# Side-chain swaps in a nanobody against ribosomal protein L9

The target is eukaryotic 60S ribosomal protein L9: MIVGVTKGFEYKMRFVYAHFPINVTMANKGTRVEIRNFLGEKIVRVVECDPGVTVTRTVEVKDEIVLVGNDINCVSRTAALIQQICAVKRKDIRKFLDGIYVSAKGNVVKS

The starting binder is a 112-residue nanobody: EVQLVESGGGLVQAGGSLRLSCVASGIIESDTALAWYRQPPGNERDWVATIIRSLPMYADSVKGRFTVSRDNAKNTLYLQMNSLEPEDTATYYCWDNRRNIWGQGTLVTVSS

Predicted complex (target, then binder):
């Protein structure tokens, strides 16, 4: 593990939706993620990041968030929870593709 | 205000089993992630398991030995710990992710 001492880990996640744009906001300096309008629903889906993980919106890329932290397990677990909180509740489905999915993994320093 | 109370900790020999409970004072939505963390003496708090709806996730160190489950009717999160090892010794905490609240912890000591 060459990276974990001085470098951070970075997961990029993209919003996928057909009809209802997914609204993602961050609170508490990027440690609390709030997801609204998923499939047009009024409930707010909430994910608190694992310790040391922060989430920001990408400036250059629409519908993208970036998770950063010093422990890859914490970053990947936070990403998994964001993805799973958007799971469709219905038991029998035409698979809705709507969700927030990991699109890239990397390191913060000079990737 | 929801409060979380862990119980079921104690002293157990290596190879033994314990079942931890975490009772919430209020209703916890099925979409709320509930988790177990543990803090070994003198160390940082480590993730053990998370459950959201019916989907469990586990740390590699406990896979196959620990089972997380929830009983929504009782507002209770469980951790069944089998094949316990001395390295499992820690204070175990439950966490309500949506509300960002923790229980007070329950001590598990695994002797050789």
């Amino acid at each position: 593990m060459i990276v974990g001492v001085t470098k951070g880990f970075e997961y990029k996640m993209r919003f996928v939706y057909a009809h209802f744009p997914i609204n993602v906001t961050m609170a508490n300096k990027g440690t609390r993620v709030e997801i609204r309008n998923f499939l047009g629903e009024k409930i707010v889906r909430v994910v608190e990041c694992d310790p040391g993980v922060t989430v920001t919106r990408t400036v250059e890329v629409k519908d993208e968030i970036v998770l950063v932290g010093n422990d890859i397990n914490c970053v990947s677990r936070t990403a998994a929870l964001i993805q799973q909180i958007c799971a469709v509740k219905r038991k029998d489905i035409r698979k809705f593709l709507d969700g927030i999915y990991v699109s890239a993994k990397g390191n913060v320093v000079k990737s | 205000e929801v409060q979380l109370v862990e119980s079921g900790g104690g002293l157990v020999q290596a190879g033994g089993s314990l079942r931890l409970s975490c009772v919430a004072s209020g209703i916890i939505e099925s979409d709320t992630a509930l988790a177990w963390y543990r803090q070994p003496p003198g160390n940082e708090r480590d993730w053990v398991a998370t459950i959201i709806r019916s989907l469990p996730m586990y740390a590699d160190s406990v896979k196959g030995r620990f089972t997380v489950s929830r009983d929504n009717a009782k507002n209770t999160l469980y951790l069944q710990m089998n094949s316990l090892e001395p390295e499992d010794t820690a204070t175990y905490y439950c966490w309500d992710n949506r509300r960002n609240i923790w229980g007070q912890g329950t001590l598990v000591t695994v002797s050789s």

Residues are numbered sequentially along each chain, without an antibody numbering scheme. The structures and binding effects described here are all computed, and none is measured.

The site has a helical part, with target residues R77, A80, L81, Q84 and I85, and a strand part, with R32, R45, V46, V47 and E48. The target's loop residues I43, V44, C49, D50 and A87 border them. The nanobody's CDR1 and CDR2 face the helix, and its CDR3 lies along the strands. In the binder's framework, W47 rests on target R77 and Y37 hydrogen-bonds to target D50.

Each mutant is built on the current lead, the best design so far, and compared with it. Swaps always name binder residues.

## N97→E and R98→N

In CDR3, N97 lies against target E48 and hydrogen-bonds to its backbone. R98 rests on target V46, bonds to the backbone of V44, and uses its own backbone to bond to R32. Swapping both is predicted to be severely damaging, and the mutant cannot be placed reliably on the target. Glutamate may be repelled by E48, and asparagine may lack arginine's reach, but the two effects cannot be separated.

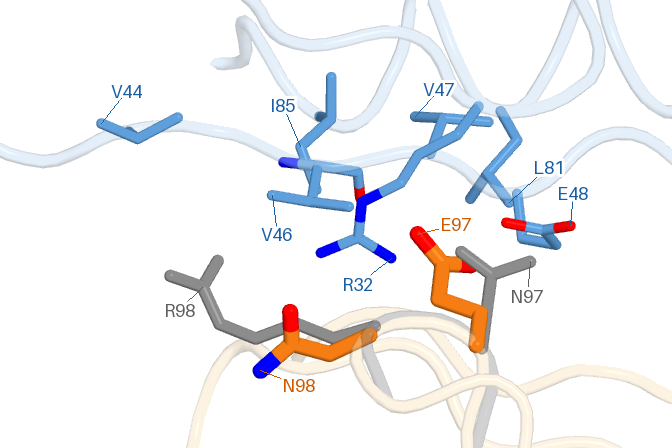
N97→E and R98→N laid onto the earlier pose near target R32, V44, V46 and E48, with old side chains gray, new ones orange and target residues blue. Only one of the repeated predictions is pictured each time, with dashes for its possible hydrogen bonds; only those that persist from model to model count as bonds in the text.

## L55→H

L55, in CDR2, leans on target Q84. Histidine here is predicted to improve binding. It keeps the contact with Q84, and its polar ring plausibly suits a glutamine amide better than leucine's hydrocarbon does. The mutant becomes the current lead.

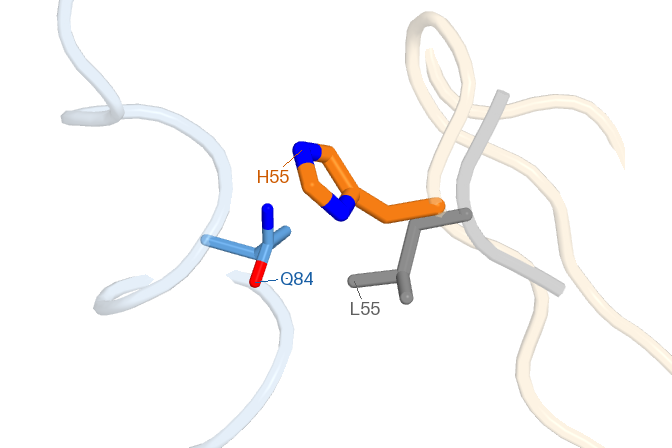
L55→H beside target Q84.

## A33→I

The methyl group of A33, in CDR1, touches L81 on the target helix. Enlarging it to isoleucine is expected to reduce affinity sharply, and no dependable binding arrangement emerges. Isoleucine is a chemically reasonable partner for leucine, so the contacts do not explain the result. The current lead keeps A33.

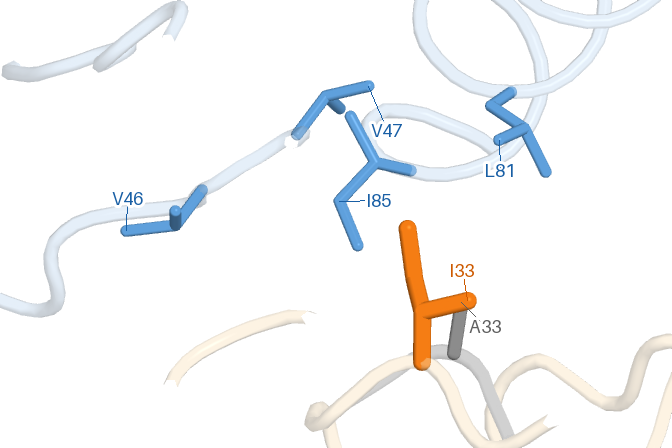
A33→I with target V46, V47, L81 and I85.

## H55→E and N97→H

H55 sits against target Q84, while N97 bonds to the backbone of target E48. Together these swaps are predicted to impair binding badly, leaving the mutant's position uncertain. A new negative charge in CDR2 or a ring in place of the CDR3 amide could be responsible.

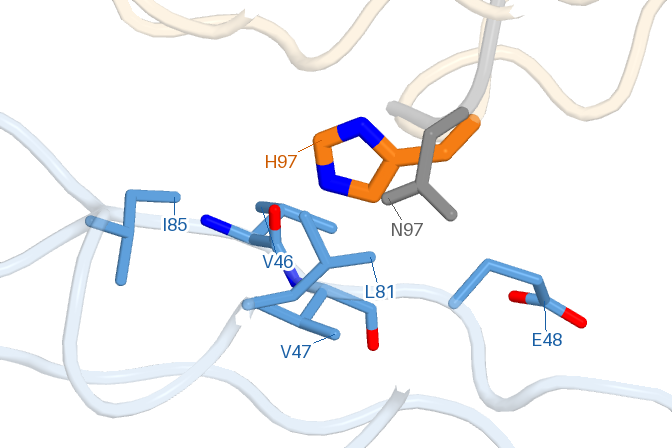
N97→H overlaid on the earlier pose, near target V46, V47 and E48.

## I52→Q and N97→K

I52, in CDR2, nestles against target Q84 and I85, and N97 meets target E48. This mutant is expected to lose much of its affinity, and its docking is unresolved. Glutamine gives up a nonpolar contact surface and lysine gives up an amide. Any attraction between lysine and E48 appears insufficient to rescue the pair.

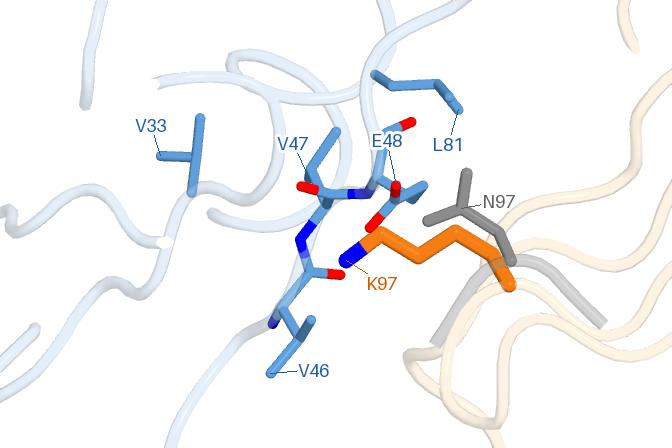
N97→K superposed on the earlier pose, with target V46, V47, E48 and L81.

## I52→R

Here the isoleucine against target Q84 and I85 is the only residue changed. Arginine is predicted to be highly damaging, with no credible bound structure. A long, charged side chain is probably a poor fit for a position that presses on the helix beside the nonpolar I85.

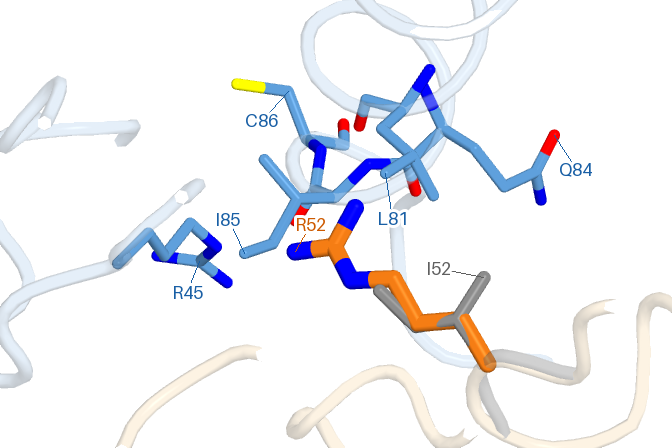
I52→R set on the earlier pose, among target R45, L81, Q84 and I85.

## M57→K

M57, in CDR2, only grazes target A80 and L81. Lysine at this position is predicted to impair binding severely, and the model finds no settled placement. So light a contact hardly explains so large a loss, although bringing a charge up to two nonpolar residues may be costly.

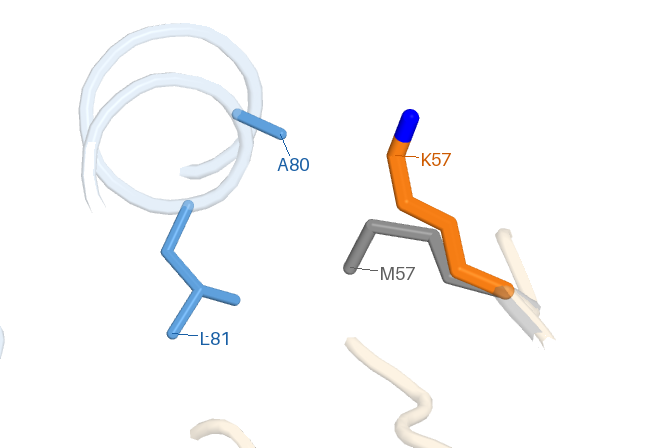
M57→K laid onto the earlier pose, beside target A80 and L81.

## R53→L and R98→Y

R53, in CDR2, hydrogen-bonds to the backbone of target Q84 and I85 but lies close to the like charge of target R45. R98 contacts target R32, V44 and V46. Replacing both arginines is expected to reduce affinity greatly, and the complex is poorly defined. Any relief from repulsion seems to be outweighed, though neither swap can be blamed individually.

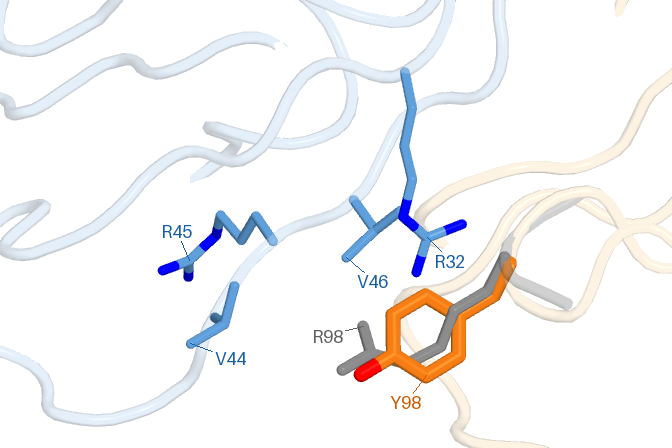
R98→Y overlaid on the earlier pose, with target R32, V44, R45 and V46.

## N97→F

This mutant changes only N97, the partner of the target's E48 backbone. The swap is predicted to be very damaging and yields no trustworthy pose. Phenylalanine is bulkier than asparagine and its side chain cannot hydrogen-bond, both plausible liabilities next to a strand's polar backbone.

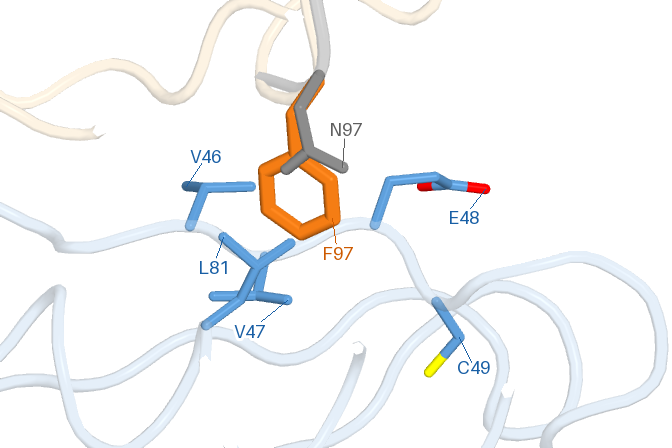
N97→F placed in the earlier pose, near target V47, E48 and C49.

## N100→Y

N100, further along CDR3, touches target E48 and hydrogen-bonds to it. With tyrosine in its place, affinity is expected to fall steeply, and the nanobody's position becomes doubtful. Tyrosine can also donate a hydrogen bond, but its hydroxyl sits at the far end of a large ring and may overshoot the glutamate.

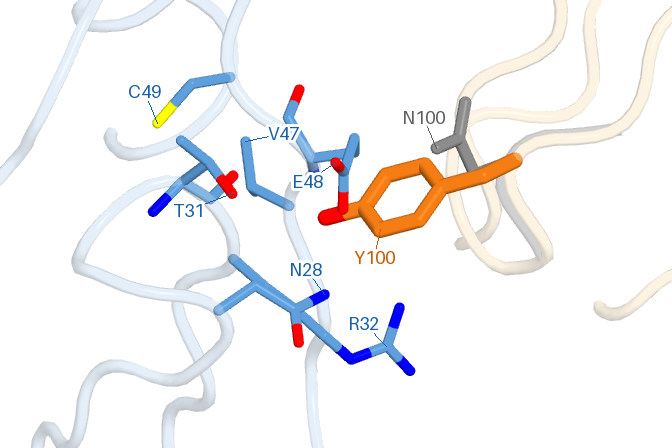
N100→Y superposed on the earlier pose, near target T31, R32 and E48.

## R53→W and N100→G

R53 bonds to the target backbone at the end of the helix, and N100 bonds to target E48. The combination is predicted to impair binding heavily, without a convincing pose. Glycine removes the side chain that meets E48, while tryptophan adds considerable bulk in CDR2. Either could account for the loss.

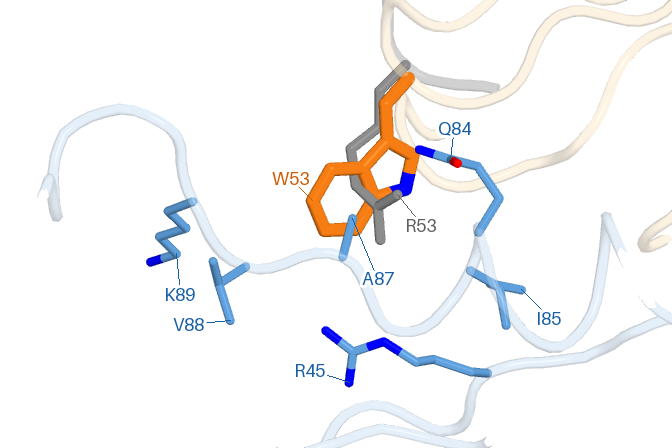
R53→W laid onto the earlier pose, with target R45, Q84, I85 and A87.

## N97→K and R98→S

These neighbors hold CDR3 to the target, N97 at E48 and R98 at R32, V44 and V46. A large drop in affinity is expected for the mutant, whose binding mode is unclear. It preserves the loop's net charge, which suggests that the shape and placement of these side chains matter beyond charge alone.

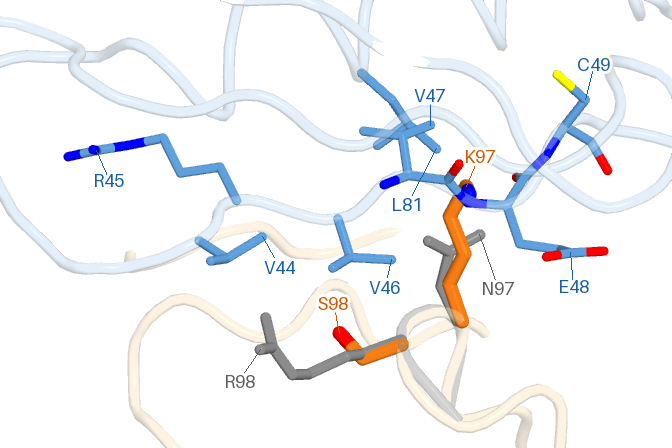
N97→K and R98→S overlaid on the earlier pose, along target V44 to C49.

## H55→Y and N97→H

H55 contacts target Q84, and N97 lies against target E48. Exchanging both is predicted to be strongly damaging, and no reliable complex forms in the model. Both mutants carrying H97 have fared this way, which casts suspicion on it, but each also has a swap at position 55.

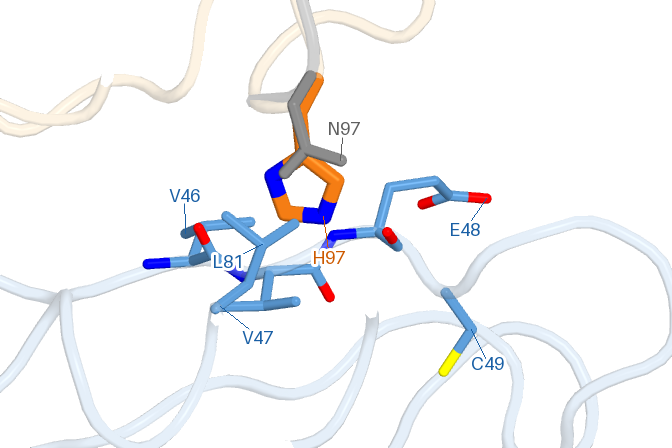
N97→H set on the earlier pose, beside target V46, V47, E48 and C49.

## N97→Y

The asparagine that bonds to the target's E48 backbone now becomes tyrosine, with no other swap. Binding is predicted to be greatly impaired, and the pose is again uncertain. Adding a hydroxyl to the ring offers no apparent rescue over phenylalanine, probably because it cannot sit where the short amide does.

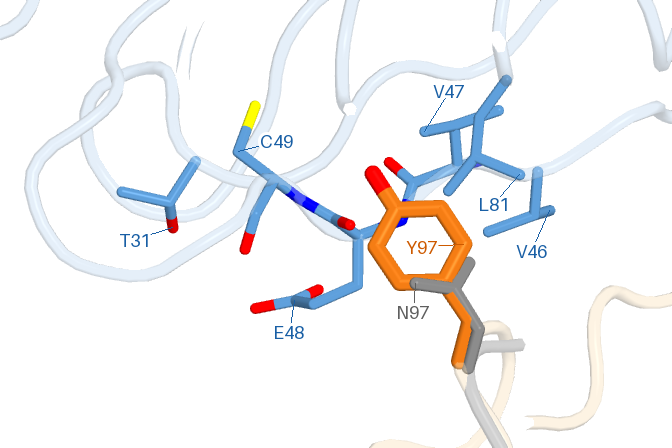
N97→Y placed in the earlier pose, near target T31, V47 and E48.

## H55→Y and R98→W

H55 rests on target Q84, while R98 lies over target V46 and bonds to V44 and R32. Installing two large aromatics is expected to reduce affinity drastically, leaving no well-defined interface. Tryptophan could cover a valine but is unlikely to reproduce arginine's flexible reach. The share due to Y55 cannot be read from this pair.

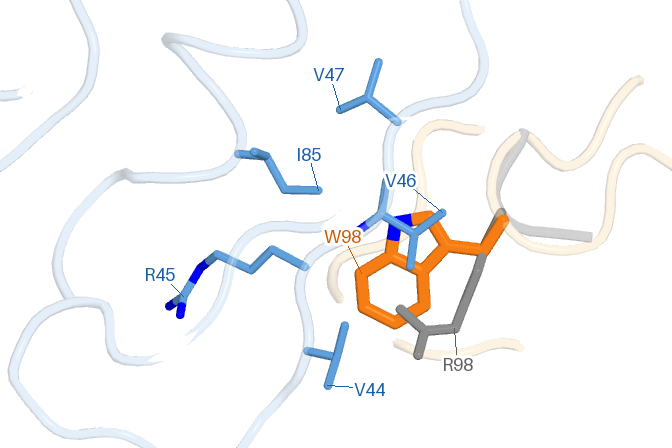
R98→W superposed on the earlier pose, with target V44, R45, V46 and V47.

## N97→S

Serine shortens the side chain that meets target E48 while keeping it polar. Even this modest swap is predicted to be severely damaging, with no secure placement on the target. Excess bulk therefore cannot be the whole explanation at position 97. The likelier requirement is asparagine's particular length and hydrogen-bonding geometry.

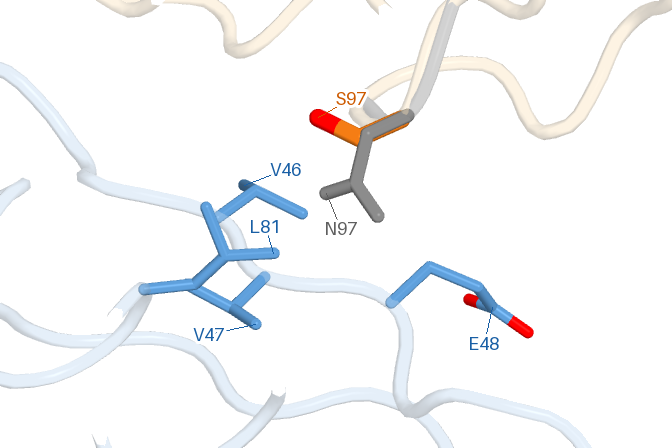
N97→S laid onto the earlier pose, near target V46, V47 and E48.

## I52→V

Valine trims one carbon from the side chain lying against target Q84 and I85. The swap is predicted to be advantageous. V52 keeps both contacts and remains nonpolar and branched, so it may let CDR2 settle more comfortably on the helix. This mutant, carrying V52 and H55, becomes the current lead.

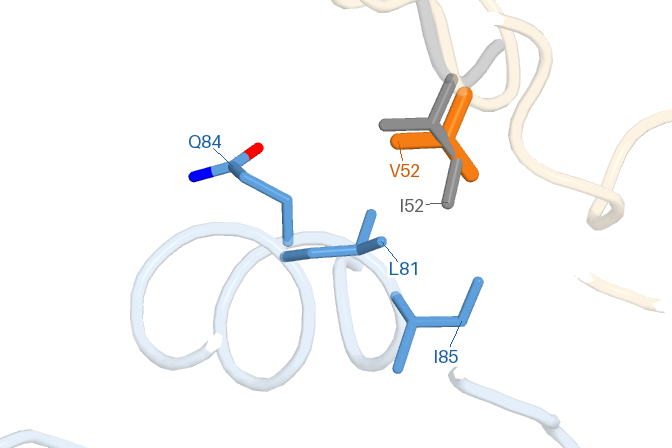
I52→V with target L81, Q84 and I85.

## H55→Y

In the current lead, H55 both touches target Q84 and hydrogen-bonds to it. Tyrosine, now introduced alone, is expected to reduce affinity. It still lies against Q84 but loses the hydrogen bond, which probably explains the decline. H55 stays.

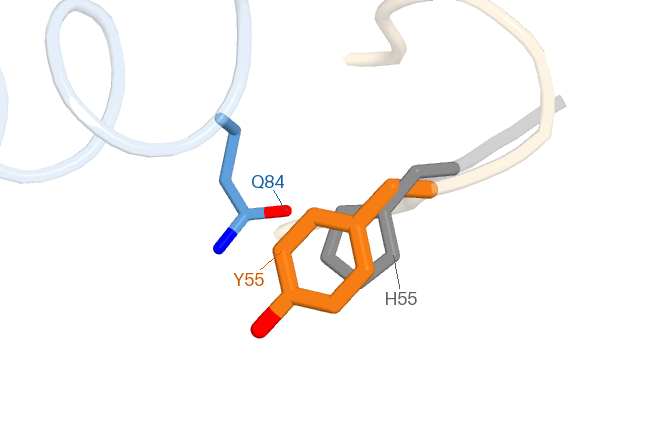
H55→Y beside target Q84.

## A33→I and R53→Y

A33 touches target L81. In the current lead, R53 no longer bonds to the target backbone but remains near the positive charge of target R45. Together the swaps are predicted to improve binding, and the mutant becomes the current lead.

I33 reaches both L81 and I85 on the target. Y53 hydrogen-bonds to target R45 and the backbone of I85, and its ring lies on I85 and A87. Trading repulsion for a hydrogen bond and covering more nonpolar surface plausibly outweigh the loss of the contact between H55 and target Q84. Neither swap can take sole credit. A33→I was predicted to be damaging when made alone beside I52 and R53, so its effect seems to depend on its neighbors.

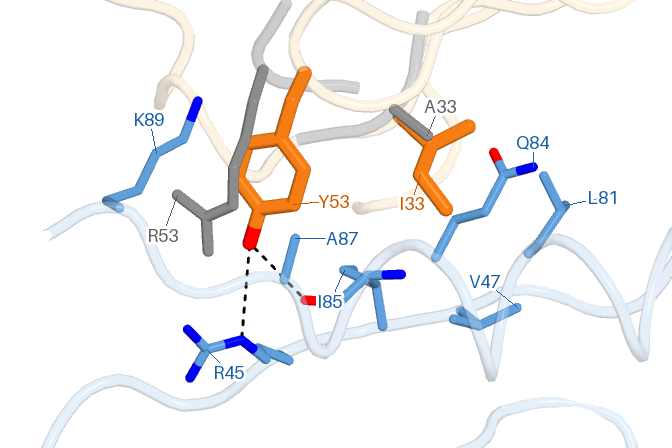
A33→I and R53→Y with target R45, L81, I85 and A87.

## The resulting design

The best design overall carries A33→I, I52→V, R53→Y and L55→H: EVQLVESGGGLVQAGGSLRLSCVASGIIESDTILAWYRQPPGNERDWVATIVYSHPMYADSVKGRFTVSRDNAKNTLYLQMNSLEPEDTATYYCWDNRRNIWGQGTLVTVSS

It is predicted to bind far better than the starting nanobody, and its interface is modelled with confidence.

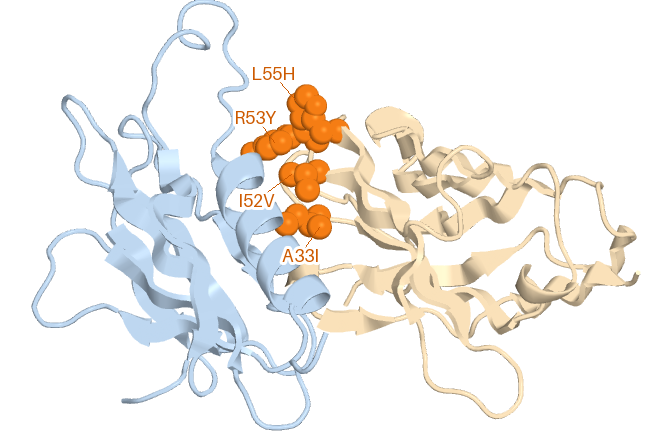
The final complex, with the target pale blue, the binder pale orange and the side chains that differ from the start as orange spheres.

## What this target wants from a binder

On the helix, the predictions favor nonpolar cover for target L81 and I85, supplied by binder I33, V52 and M57, with W47 resting on target R77. Position 52 does best with a compact, branched side chain. Isoleucine at 33 is supported only in the company of V52 and Y53. At 53, tyrosine offers both a ring for target I85 and A87 and a hydrogen-bonding partner for R45. Histidine is the preferred residue among those tried at 55, although its contact with target Q84 is absent from the final model.

On the strands, the predictions favor the original CDR3. Binder W95, N97 and N100 gather around target E48, with N97 bonding to its backbone and also touching V47. R98 links target R32, V44 and V46. The case for asparagine at 97 is the strongest, since both smaller and larger replacements are predicted to be damaging on their own. The case for R98 is less direct, because it is only ever swapped alongside another residue.

The changes to avoid, on these predictions, are a positive charge at 52 or 57, an aromatic ring at 97 or 100, and any swap that gives up CDR3's hydrogen bonds to the target backbone.